# Mutating a minibinder against a bacterial Fic protein

The target is a bacterial Fic (filamentation induced by cAMP) protein, possibly a single domain of it. The site of interest is a largely helical surface bordered by loops and strands. All structures and binding effects described here are computed, not measured.

Target sequence: MTPPTHPFISAGVASWVEQVNQFGGALADGTLGVADIPEALARIHVDFERLHPFIDGNGRTGRLLLNLVLTRLGWPPIVIFKEQRRRYLKALDRADHDDLGPLAELLARSVVDNLHRLIPNIAGPAKYVPLEALADEEFSLAALKQAAGRGRLEAIIGTDGRYRSSRAALETYRAKYWRG

Starting binder, 93 residues: SEEEEAELKAQLEEVQKAFNELIDALLKSLNGEVDRKEIREKLSRFDEAVEKFLILLKKQGRSHIKEIFELLIMLLKVYPLLLKIIRKRRASQ

In silico complex, binder last:
Amino acid sequence: MTPPTHPFISAGVASWVEQVNQFGGALADGTLGVADIPEALARIHVDFERLHPFIDGNGRTGRLLLNLVLTRLGWPPIVIFKEQRRRYLKALDRADHDDLGPLAELLARSVVDNLHRLIPNIAGPAKYVPLEALADEEFSLAALKQAAGRGRLEAIIGTDGRYRSSRAALETYRAKYWRG
Amino acid sequence: SEEEEAELKAQLEEVQKAFNELIDALLKSLNGEVDRKEIREKLSRFDEAVEKFLILLKKQGRSHIKEIFELLIMLLKVYPLLLKIIRKRRASQ
């Protein structure tokens, strides 16, 4: 992309890059605590949006750069969903007027949601669901309960006292106890 | 309201309890043989507690930034330990 050159935009981008480098350094050497990261990310994001170094409308480039920062932290990227768009734009406006709280909270909620979805999948092949969700014409609920109780179907007991298992566990059970 | 804040705080305590049990299980597996079944059980309980907390959070219209940050800290501690467990398993194969 080759935007029209504007002296204040070039100087602003250089300053912003230094801000991001200082953030990375502070995180790497431990001077920035985990609890401070959402507000720091909010500051970085709103400062980029103030620059408008590219004509892209609605802050798409700024969000892409925020996700690159998150990726360098080893975190999954975030998505601002359509129904969150009004809240996001309002949070940006408040941050532009030196109230970073709403934007910091929105970013923190987004990272929490992504980590919450990602963490169970990292540790195992599939999400654990109630046996009722796994039952079908091939494997009745009663058969699944019996297999779980005997230890043939890998299962856990949820907080409601009911068995939970996964599609991956069911496929392992089918493969081990069926010849085709 | 006071009842809503108390309910949210109580659920955050349940998340903290499940987090502590999960961290203990992860550390045991890092210091010895990996116990995949225990980790999956503790992780499922932690995930369930977090889900209930997030549901309560959505019902309330005010900011709960402190509680969100506490949850974020717990998740950020769990994530790298899980990655270390996966690497340990691969190295032992």

Each step mutates the best design so far and is compared with it. Mutations always refer to the binder. The starting design has no reliable predicted placement on the target, so its contacts are unknown.

## Step 1: R40W/E41R/D47E/L82Y

Q: R40W, E41R and D47E alter charged residues on helix 2, and L82Y puts an aromatic ring on helix 3. None of the original residues has known contacts. Is predicted binding weaker or stronger?

A: Weaker. The variant also lacks a dependable pose, and the loss cannot be traced to any one mutation.

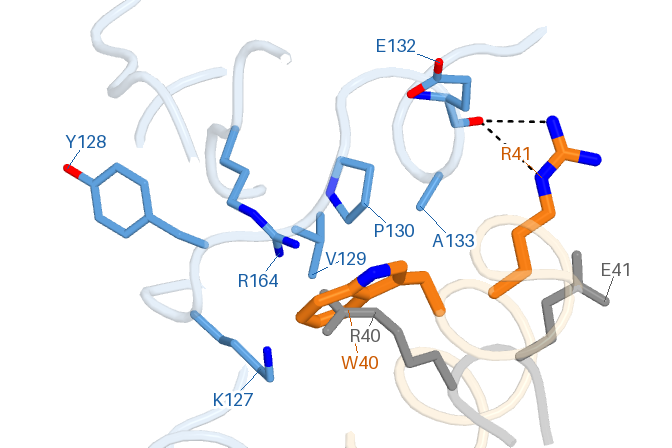
R40W and E41R near target K127, Y128 and R164, with old side chains gray, new ones orange and target residues blue. Each close-up shows one of several predicted models, with close polar atoms joined by dashes; the text goes by what most predictions agree on, which may be fewer bonds.

## Step 2: L75Q

Q: L75, on helix 3, has no established partner. Where does a variant with polar glutamine there stand relative to the best design so far?

A: Behind it, by prediction. Trading leucine for an amide may cost hydrophobic packing, but the pose remains too uncertain to tell.

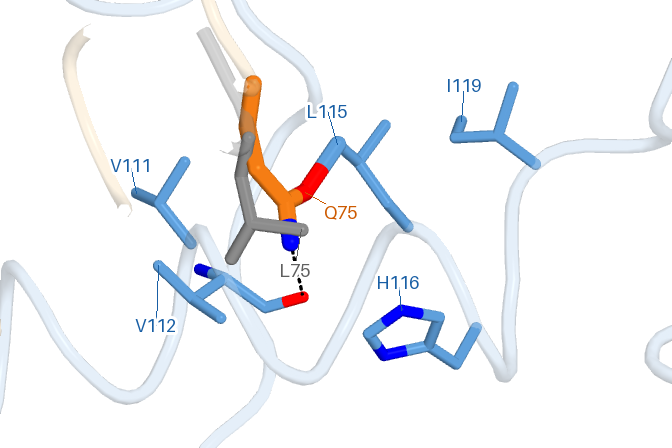
L75Q with target V112, L115 and I119.

## Step 3: E48K/V50T/L76P/I86V

Q: On helix 2, E48K reverses a charge and V50T adds a hydroxyl. On helix 3, L76P introduces proline and I86V trims a side chain. The old contacts are unknown. Is binding unchanged?

A: No, predicted binding goes down, with no trustworthy pose. Proline disrupts a helix's backbone hydrogen bonds, making it a plausible but untested cause.

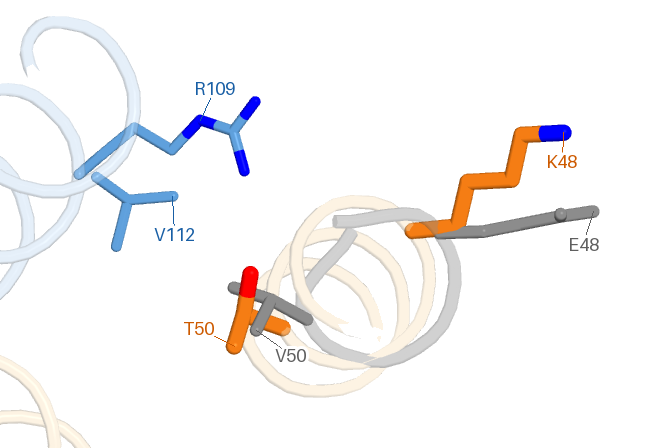
E48K and V50T with target R109 and V112, the old binder laid onto the new pose.

## Step 4: L76M

Q: L76M replaces a helix 3 leucine, whose contacts are unknown, with flexible methionine. How well is this binder expected to bind?

A: Probably about as well as before, and its placement stays uncertain. Similar size and hydrophobicity may make the exchange harmless. It is not kept.

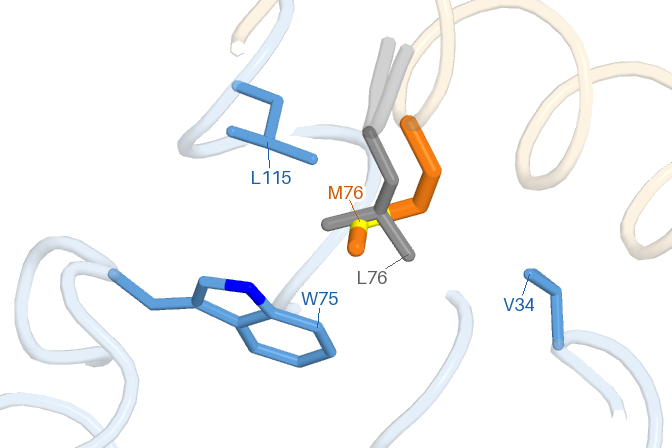
L76M with target V34, W75 and L115.

## Step 5: L75E/L83F

Q: Two helix 3 leucines without known partners become a charged glutamate and a bulkier phenylalanine. Is this variant at least as good as the best design so far?

A: No, it is predicted to fall short. Burying a charge would be costly and a ring could crowd its neighbours, but no reliable contacts support either explanation.

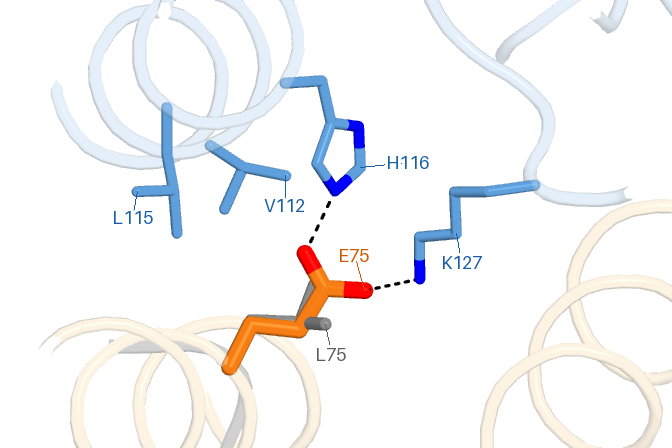
L75E with target V112, L115, H116 and K127, the old binder laid onto the new pose.

## Step 6: L72H

Q: L72 lies on helix 3, with no assigned contacts. Could histidine here boost affinity?

A: No, it likely reduces binding in the model. A rigid, polar ring may fit poorly, though the variant has no firm pose to confirm this.

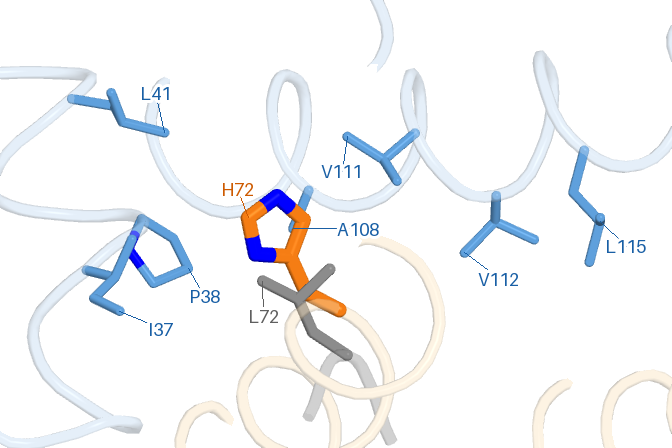
L72H with target P38, A108, V111 and V112.

## Step 7: I65F/F69P/V78I/Y79F

Q: These helix 3 mutations enlarge I65 and V78, replace F69 with proline and remove the hydroxyl of Y79. What the old residues touch is unknown. Weaker or stronger?

A: Predicted to be weaker, again without a settled pose. Proline may distort the helix, but the other mutations could also contribute.

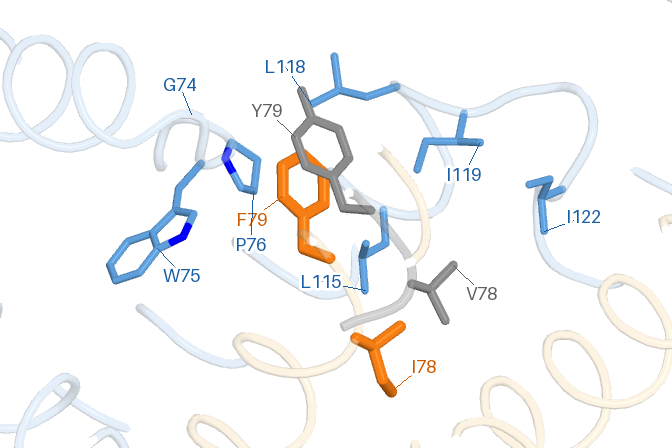
Y79F and V78I with target W75, L115, L118, I119 and I122.

## Step 8: E48R

Q: E48R reverses the charge of a helix 2 residue with no known partner. Where does it stand against the best design so far?

A: About level in predicted binding, and it is not kept. The pose is still unresolved, so this says little about which charge the target prefers here.

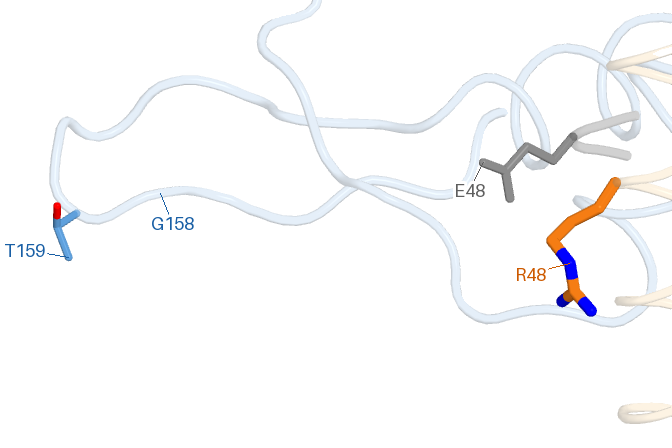
E48R with target G158 and T159.

## Step 9: E51K

Q: E51, one turn further along helix 2, also has no established contacts. Does changing it to lysine leave binding unchanged?

A: Yes, essentially unchanged in the prediction, with no dependable pose. Both residues suit an exposed helix surface, which may explain the tolerance. E51 stays.

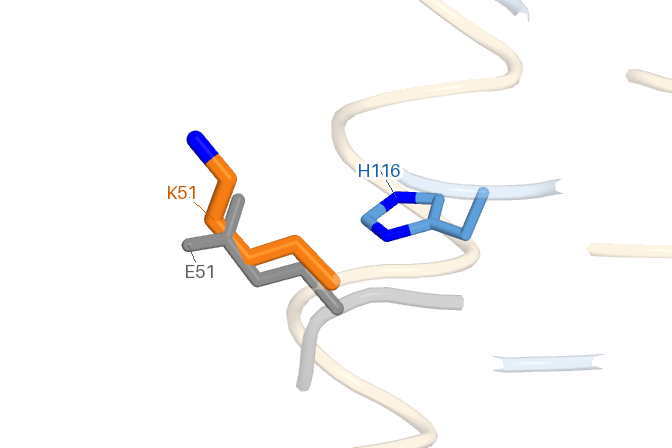
E51K with target H116.

## Step 10: R40Q/L72A

Q: R40Q removes a charge from helix 2, and L72A shortens a side chain on helix 3. Neither old residue has known contacts. How well does the variant bind?

A: Probably about as well as before, by computation, and its placement remains unclear. Position 72 may accept a small residue more readily than histidine, although the two mutations could offset each other. The starting design remains the best so far.

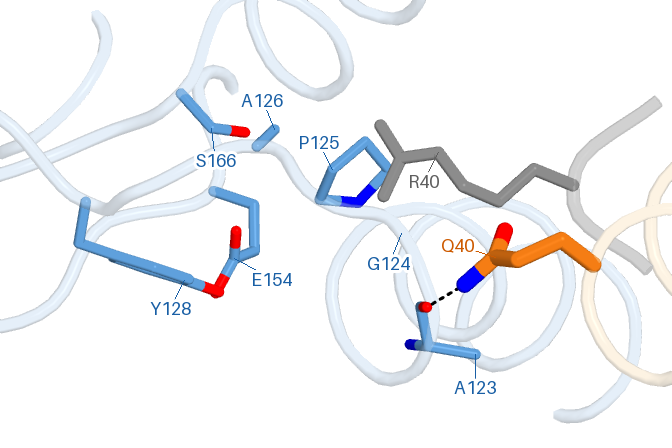
R40Q with target A123, Y128 and E154.

## Step 11: F69M/R87E

Q: On helix 3, F69M exchanges a ring for a flexible chain and R87E reverses a charge. The old contacts are unknown. Does this variant at least equal the best design so far?

A: Yes, it is predicted to surpass it, and both mutations are carried forward. The binder now has a well-defined pose. M69 rests against target A35 and P38, while E87 makes no lasting contact with the target. Methionine may conform to these small nonpolar residues better than phenylalanine, but an indirect effect of E87 cannot be excluded.

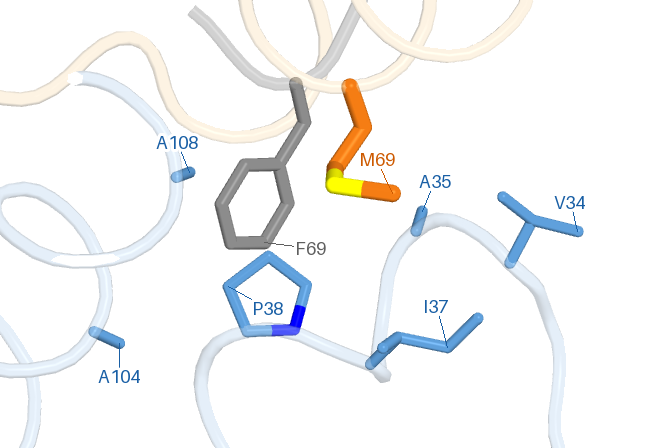
F69M with target V34, A35 and P38.

## Step 12: D47H/L75W

Q: Binder D47, on helix 2, hydrogen-bonds to target H116 and touches P120. Binder L75 sits against target V112, L115 and I119. Could D47H/L75W boost affinity?

A: No, predicted binding falls, and the pose becomes uncertain. Histidine may fail to replace aspartate's hydrogen bond, or tryptophan may be too large for leucine's space.

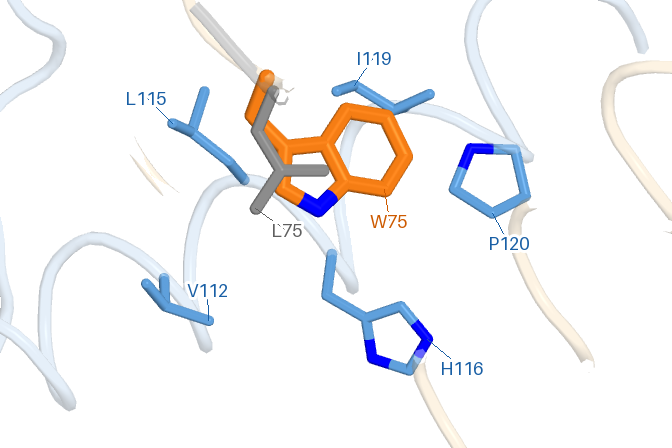
L75W with target V112, L115, H116 and I119, the variant laid onto the earlier design's pose.

## Step 13: E41D/E51Q/L75W/L76I

Q: On helix 2, E41 has no steady target partner and E51 touches target H116. On helix 3, L75 meets target V112, L115 and I119, and L76 meets target W75 and L115. With E41D/E51Q/L75W/L76I, is binding weaker or stronger?

A: Much weaker by prediction, and the defined pose is lost. Both variants containing L75W fare badly, which suggests crowding at that position, although neither isolates it.

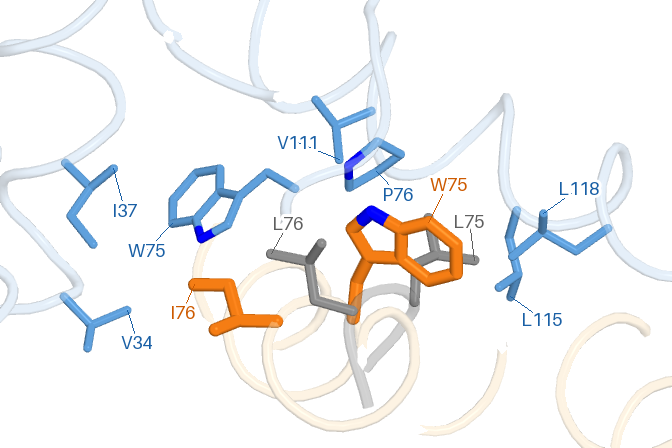
L75W and L76I with target V34, W75, V111 and L115.

## Step 14: L75Q

Q: L75Q is now made in the F69M/R87E design, where L75 contacts target V112, L115 and I119. Where does it stand against the best design so far?

A: Far ahead in predicted binding, and it is kept. Q75 retains all three packing partners and adds a hydrogen bond to the backbone of target V112. Elsewhere, binder K52 gains a hydrogen bond to target T159.

Glutamine seems to fill leucine's space while its amide finds a polar partner. The same mutation is unfavorable in step 2, so the benefit apparently depends on F69M/R87E, perhaps because the helix must first be seated for that bond to form.

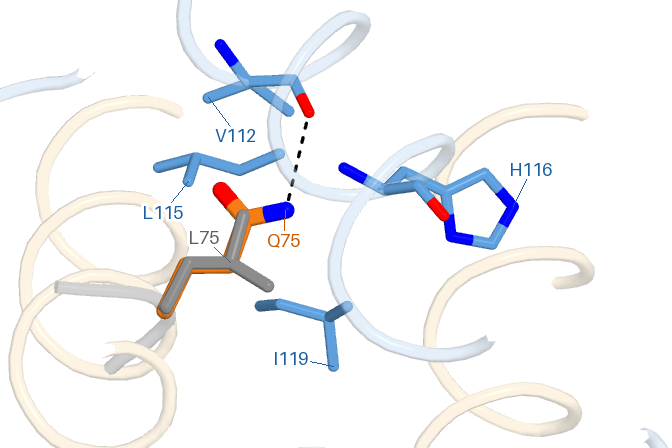
L75Q with target V112, L115, H116 and I119.

## Step 15: L57I/L72A/I73Q/L83I

Q: Binder L57, on helix 2, touches target R109. On helix 3, L72 contacts target W75, V111 and V112, I73 contacts target V34, and L83 contacts target I122. Does L57I/L72A/I73Q/L83I leave binding unchanged?

A: No, predicted binding goes up, and all four mutations are kept. I57 still touches target R109 and adds a hydrogen bond to it through the binder's backbone. Q73 and I83 keep their predecessors' partners, while A72 only grazes target V111 and V112.

Elsewhere, binder D47 gains a salt bridge with target K127, I65 reaches target A104, and I68 trades target E105 for V112. A smaller residue at 72 might let the helices settle differently, but L72A brings no gain alongside R40Q in step 10, and no single mutation can be credited here.

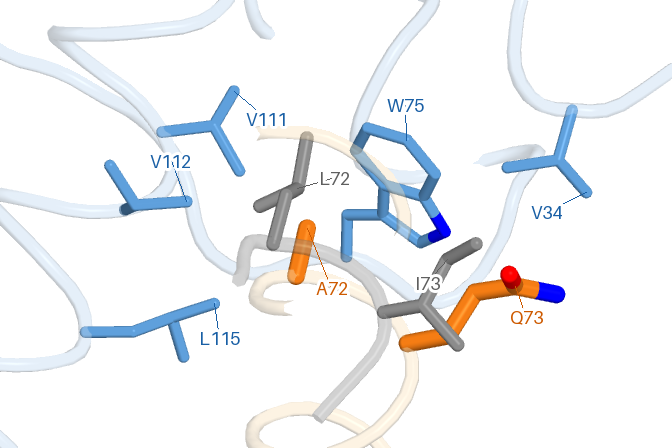
L72A and I73Q with target V34, W75, V111 and V112.

## The resulting design

The best design overall carries L57I/F69M/L72A/I73Q/L75Q/L83I/R87E. It is predicted to bind far better than the start, with a confidently modelled interface.

Final sequence: SEEEEAELKAQLEEVQKAFNELIDALLKSLNGEVDRKEIREKLSRFDEAVEKFLILIKKQGRSHIKEIMELAQMQLKVYPLLIKIIEKRRASQ

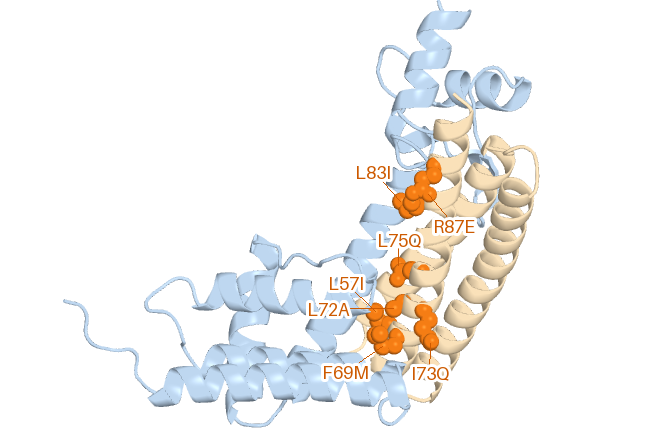
The whole final complex, with the target pale blue, the binder pale orange and side chains that differ from the start as orange spheres.

## What the target wants from a binder

The predictions favor a mostly nonpolar face on helix 3. Binder I65 and M69 cover the region around target P38, while I68 and L71 meet target V112. Binder L76, V78, Y79, L82, I83 and I86 continue along target W75, L115, L118, I119 and I122. Within this face, glutamine at 75 is the one individually demonstrated gain, combining packing with a hydrogen bond to the target backbone, and it appears only with F69M/R87E present. Position 72 can be small.

Helix 2 and the following loop supply complementary polar groups. Binder R40 pairs with target E154, and D47 with target H116 and K127. Binder E48 hydrogen-bonds to target T159, though it lies near the like-charged D160, and binder S63 and the backbone of H64 bond to target E105. Nonpolar V50 and L54 rest on target H116. These roles come mostly from the modelled structure rather than from single mutations.

The predictions disfavor histidine at 72 in the starting design. More tentatively, since they appear only in combinations, they disfavor proline within helix 3, tryptophan or glutamate at 75, and replacing D47. A mutation that scores poorly before the binder has a defined pose can be worth trying again once it has one.